The target was a DUF465 domain-containing protein from Rhodobacterales.

Target sequence: MLTLDATSGKSTKPVKSSENMTKNDVLRVKLEVLKREHRDLDDAIAALQEKPAPDPLTVRRLKKQKLSLKDRISVLEDQLTPDIIA

Starting antibody Fv, with heavy (HC) and light (LC) chains each numbered sequentially: VH: QVQLVESGGGVVRPGRSLRLSCAASGFTFSNFEMNWVRQAPGKGLEWVAYINLDGSQKYYRDSVKGRFTISRDDSKNTLYLQMNSLRTEDTAVYYCARDPLQKRDGIIEPSDGGVWGLGTTVTVSS VL: DIVMTQSPLSLSVTPGEPASISCRSSQSVEEAHQLSYLDWYLQKPGHSPQLLIYLEMIRSSGVPDRFSGSGSGTEYTLKISRVEAEDVGVYYCMQTLDSPWTFGQGTKLEIK

All structures and binding effects were computed, not measured.

## Mutant 1

HC Pro110Phe was predicted to bind more weakly than the starting design and was dropped. The CDR-H3 proline had rested on target Val29, whereas the mutant could not be placed reliably. A bulky aromatic ring may fit poorly against this helix.

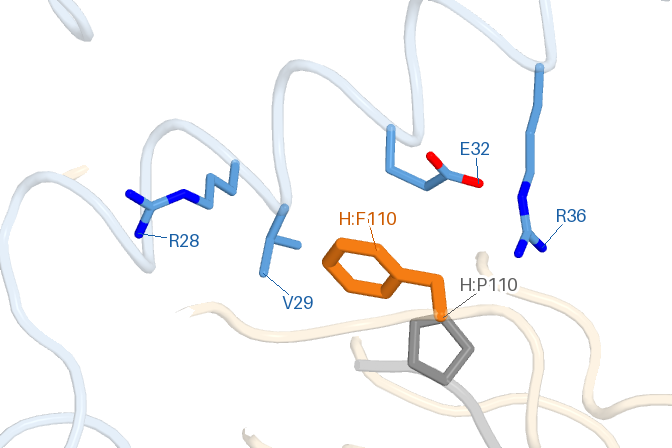
HC Pro110Phe (old side chain gray, new orange) with target Arg28, Val29, Glu32 and Arg36 (blue). Here and below, any dashes link polar atoms that lie close in one sampled model; a bond that most other predictions lack is treated as absent in the text.

## Mutant 2

In silico, HC Leu53Lys + HC Ser56Glu looked neutral and was not kept. In CDR-H2, Leu53 had packed against target Asn20 and Met21, and Ser56 had grazed target Met1 and Glu19. Neither replacement held a steady contact, and HC Glu33 and LC Glu31 also lost packing, suggesting that these contacts contributed little.

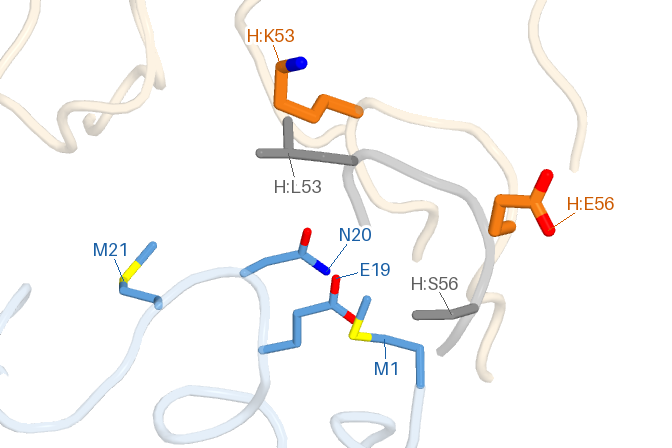
HC Leu53Lys + HC Ser56Glu with target Met1, Glu19, Asn20 and Met21.

## Mutant 3

HC Ile108Leu + LC Gln34Gly was expected to loosen binding and was discarded. HC Ile108 had contacted target Met21 and Asp25, while LC Gln34, in CDR-L1, had hydrogen-bonded to target Lys30 and Arg72. Glycine lacks a side chain to engage that arginine, but no dependable pose emerged, and the pair did not separate the two effects.

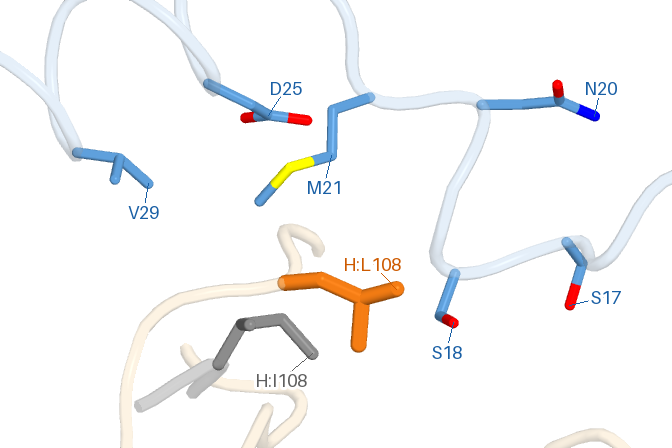
HC Ile108Leu with target Asn20, Met21, Asp25 and Val29.

## Mutant 4

Against the starting design, LC Glu56Asp + LC Ser99Ala gave weaker predicted binding and was set aside. LC Glu56, in CDR-L2, had formed salt bridges with target Lys30 and Arg72; LC Ser99 had only brushed target Pro14. The shorter aspartate might not reach both charges, although the mutant's placement was uncertain.

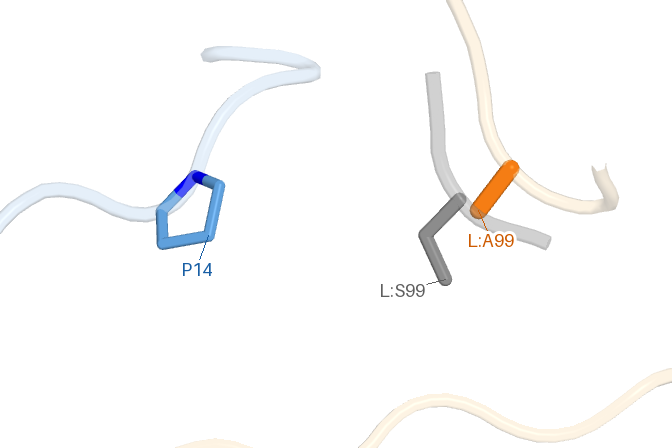
LC Ser99Ala with target Pro14.

## Mutant 5

When modelled, LC Tyr54Trp + LC Met57Val appeared detrimental and was dropped. The framework tyrosine had no stable target contact, but the CDR-L2 methionine had lain against target Lys30 and Leu34. With no reliable pose, either valine's shorter reach or tryptophan's bulk could have been responsible.

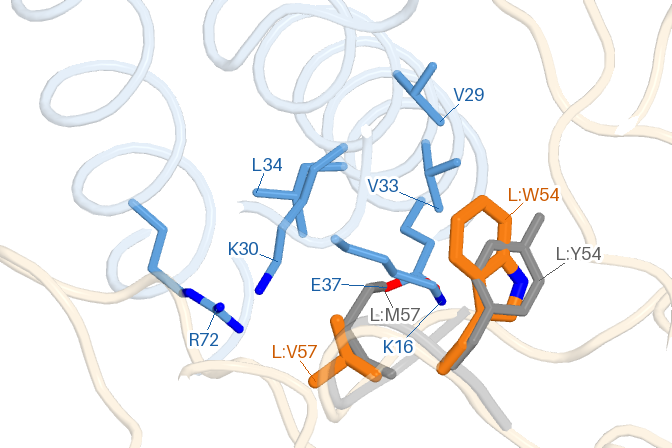
LC Tyr54Trp + LC Met57Val, overlaid on the earlier pose, with target Lys30, Val33 and Leu34.

## Mutant 6

HC Ile108Leu alone was predicted to leave the antibody less tightly bound and was not retained. The CDR-H3 isoleucine had packed against target Met21 and Asp25, whereas its isomer yielded no convincing pose. Side-chain shape therefore seemed to matter beyond hydrophobicity.

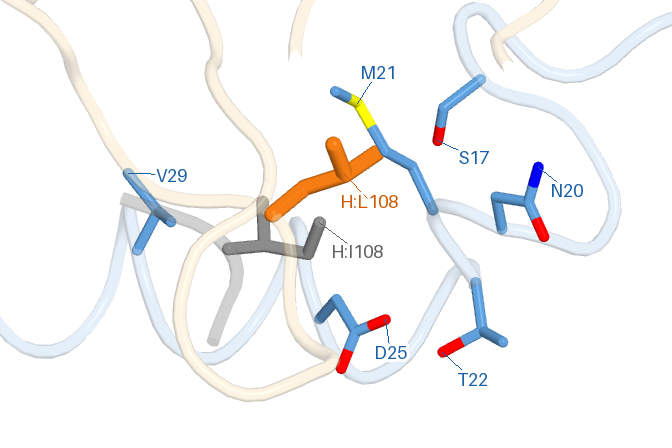
HC Ile108Leu, overlaid on the earlier pose, with target Met21, Asp25 and Val29.

## Mutant 7

HC Glu33Asn + HC Gln57Glu was predicted to bind more tightly than the start and became the best design so far. In CDR-H1, residue 33 went from packing against target Met21 to grazing it. In CDR-H2, residue 57 exchanged marginal contacts with target Thr3 and Glu19 for packing against target Ser18, while HC Tyr59 lost target Pro14. These changes did not clearly explain the gain.

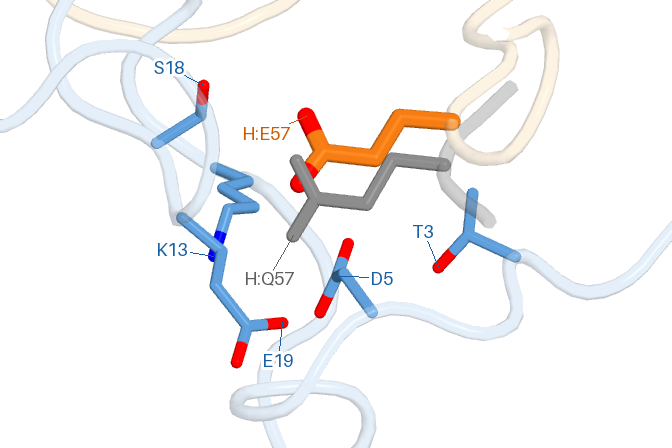
HC Gln57Glu with target Thr3, Lys13, Ser18 and Glu19.

## Mutant 8

Computationally, LC Ser99Glu made little difference and was not adopted. This CDR-L3 residue traded a glancing contact with target Val15 for one with target Lys10, forming no salt bridge.

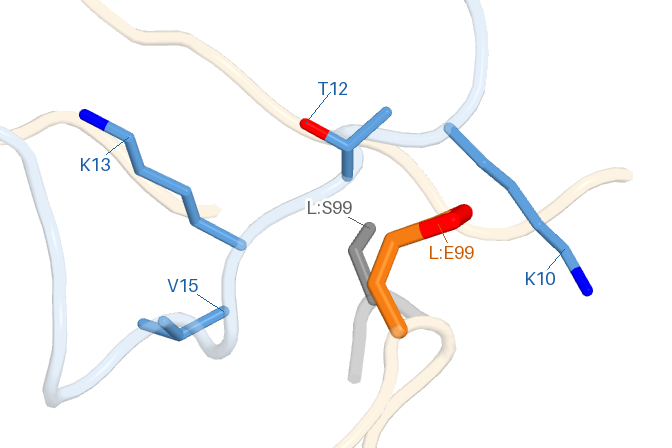
LC Ser99Glu with target Lys10, Lys13 and Val15.

## Mutant 9

HC Asn52Gln + LC Asp98Glu was expected to tighten binding and was carried forward. HC Asn52 had only brushed target Asn20; in a shifted pose, glutamine hydrogen-bonded to both target Ser18 and Asn20. LC residue 98, previously without a steady contact, grazed target Val15. Glutamine's extra methylene plausibly brought its amide within reach of the target loop, although neither mutation was tested alone.

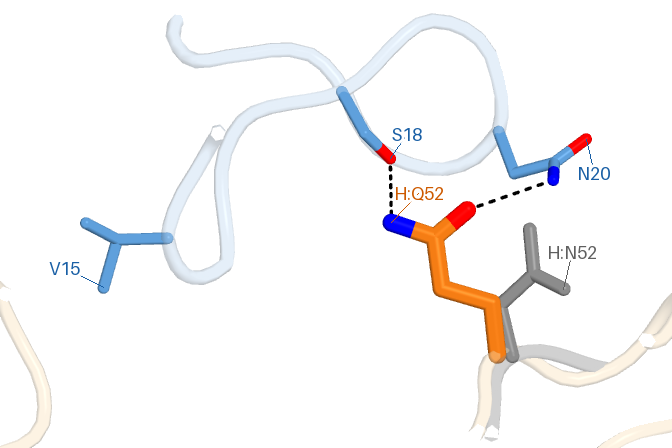
HC Asn52Gln with target Val15, Ser18 and Asn20.

## Mutant 10

Relative to the best design so far, HC Ser56Asn + HC Ile108Lys had far weaker predicted binding and was discarded. The serine had hydrogen-bonded to target Asn20, and the isoleucine had packed against target Met21, Asp25 and Val29. The mutant could not be positioned confidently. A charge in this largely nonpolar patch may have been costly, as may replacing the serine.

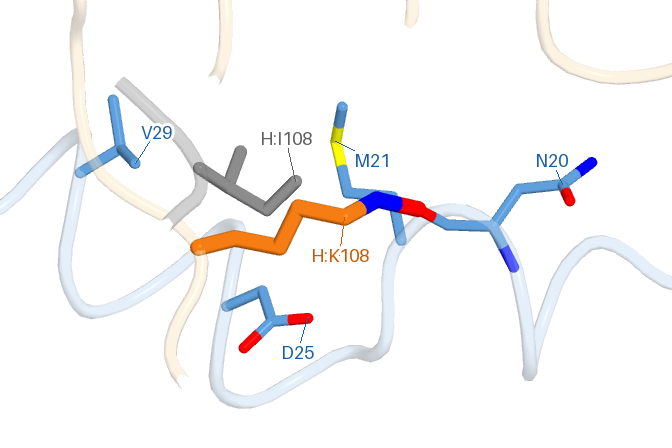
HC Ile108Lys with target Met21, Asp25 and Val29.

## Mutant 11

In silico, HC Ile108Leu + LC Glu98Asp looked unfavorable and was dropped. Leucine kept the isoleucine's contacts and added target Val26, while LC residue 98 still grazed target Val15. However, the pose moved, and packing was lost between HC Leu101 and target Met21 and between LC Trp101 and target Val15. Leucine, already unfavorable alone, may have displaced its neighbors.

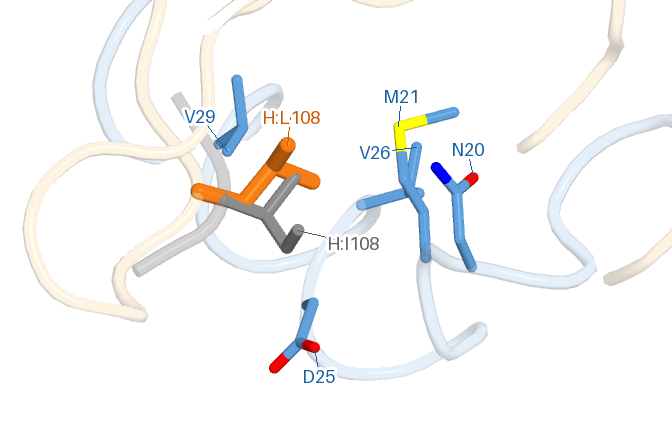
HC Ile108Leu with target Met21, Asp25, Val26 and Val29.

## Mutant 12

HC Leu101His was predicted to leave binding much weaker and was rejected. This CDR-H3 leucine had rested against target Met21, and the mutant had no trustworthy pose. A polar imidazole was probably a poor substitute in that hydrophobic contact.

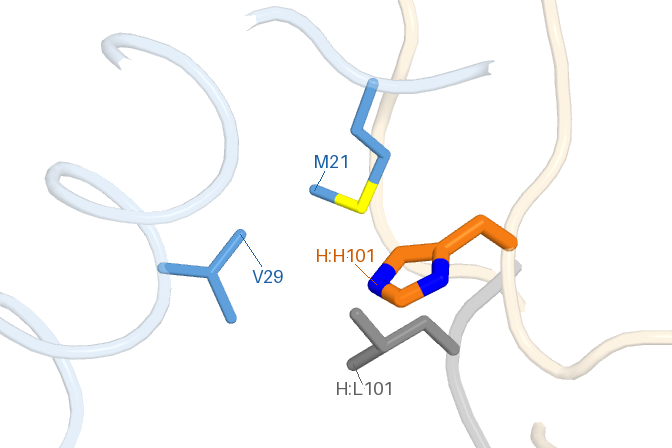
HC Leu101His with target Met21 and Val29.

## Mutant 13

HC Lys103Ser was computed to bind more weakly than the best design so far and was not kept. The CDR-H3 lysine had packed against target Asn20 and hydrogen-bonded to its backbone; serine merely brushed target Met21. The pose shifted, and HC Gln52 and Asp54 lost their hydrogen bonds to the same loop, suggesting that the long lysine helped hold it in place.

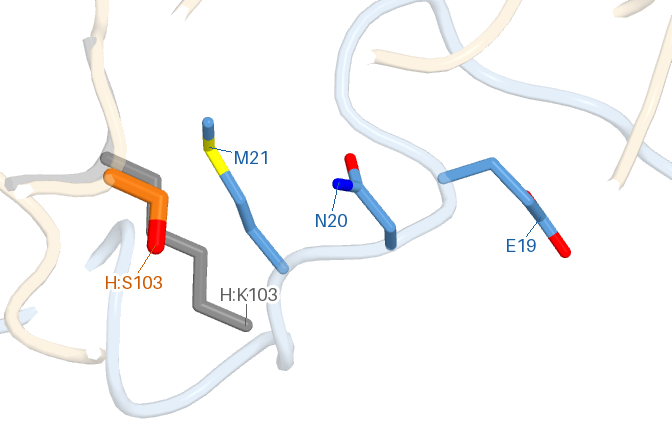
HC Lys103Ser with target Glu19, Asn20 and Met21.

## Mutant 14

When modelled, LC Leu35Tyr appeared strongly detrimental and was discarded. The CDR-L1 leucine had contacted target Leu27, whereas tyrosine met target Lys23 and Val26 in an altered pose. New packing arose elsewhere, but HC Gln52, Asp54 and Lys103 each lost a hydrogen bond to target Ser18 or Asn20. The larger ring may have pushed the target out of register.

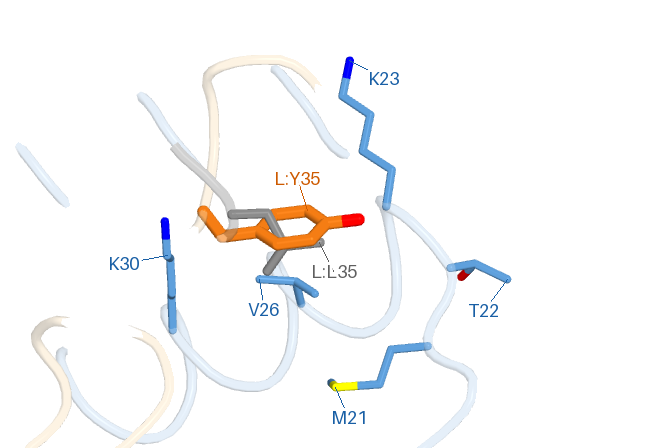
LC Leu35Tyr, with the old binder overlaid on the new pose, beside target Lys23, Val26 and Lys30.

## Mutant 15

HC Pro110Arg was expected to strengthen binding and was retained. Arginine kept the proline's contact with target Val29 and extended to target Val33, despite the nearby like charge of target Arg36. The pose shifted, sacrificing some packing but adding backbone hydrogen bonds from LC Leu97 and Ser99 to target Lys16 and Pro14, respectively. Unlike phenylalanine's ring, a long flexible chain may lie comfortably along this helix.

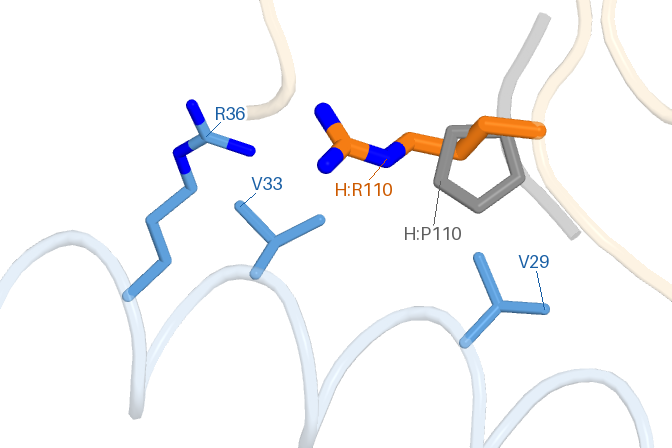
HC Pro110Arg with target Val29, Val33 and Arg36.

## Mutant 16

HC Lys103Ser + HC Arg110Val was predicted to bind far more weakly than the best design so far and was dropped. Serine lost the hydrogen bond to the target Asn20 backbone, and valine scarcely reached target Val29 and Val33. In the changed pose, HC Gln52 and Asp54 lost hydrogen bonds, and HC Asp99 lost its salt bridge to target Lys16. Both shortened side chains probably contributed.

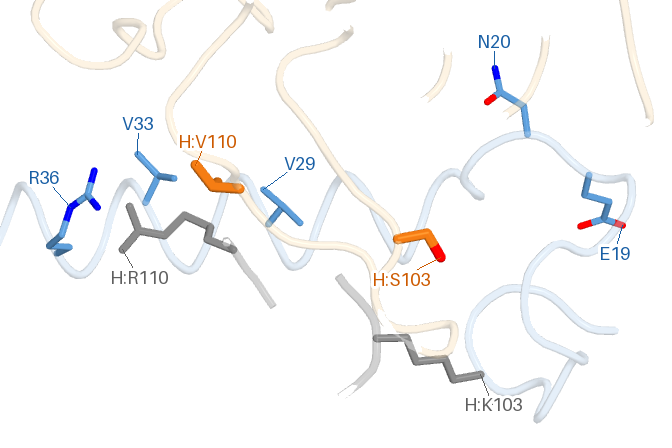
HC Lys103Ser + HC Arg110Val with target Asn20, Val29, Val33 and Arg36.

## Final design and target preferences

Mutant 15 was the best overall, carrying HC Glu33Asn + HC Asn52Gln + HC Gln57Glu + HC Pro110Arg + LC Asp98Glu. Its predicted binding was far better than that of the start, and its interface was modelled with moderate confidence.

Final sequence: VH: QVQLVESGGGVVRPGRSLRLSCAASGFTFSNFNMNWVRQAPGKGLEWVAYIQLDGSEKYYRDSVKGRFTISRDDSKNTLYLQMNSLRTEDTAVYYCARDPLQKRDGIIERSDGGVWGLGTTVTVSS VL: DIVMTQSPLSLSVTPGEPASISCRSSQSVEEAHQLSYLDWYLQKPGHSPQLLIYLEMIRSSGVPDRFSGSGSGTEYTLKISRVEAEDVGVYYCMQTLESPWTFGQGTKLEIK

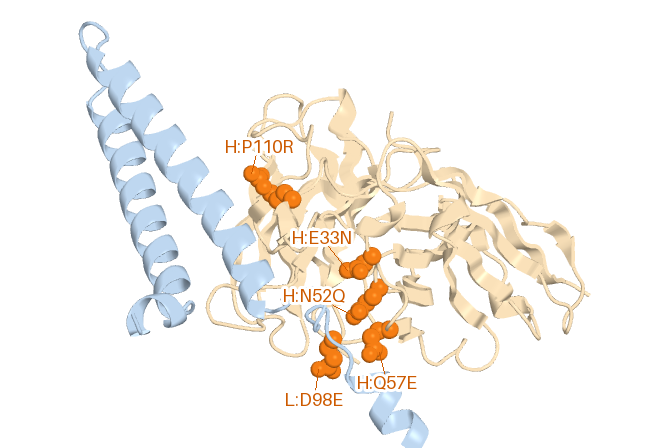
The final complex, with the target pale blue, the binder pale orange and side chains differing from the start as orange spheres.

Along the target loop from Pro14 to Met21, the predictions favored polar side chains able to reach their partners: HC Gln52, Asp54 and Lys103 around target Ser18 and Asn20, and HC Asp99 opposite target Lys16. Target Met21 was best served by aliphatic HC Leu101 and Ile108.

On the target helices, they favored a long, flexible HC Arg110 across target Val29 and Val33, and an aliphatic LC Leu35 against target Val26 and Leu27. Polar LC Gln34, acidic LC Glu56 and nonpolar LC Met57 engaged the region around target Lys30 and Arg72, although each was mutated only in a pair.

The predictions argued against aromatic bulk at HC 110 or LC 35, polar replacements at HC 101 or 108, altered branching at HC 108, and shortening HC Lys103. Extra packing did not appear to compensate for lost hydrogen bonds to the target loop.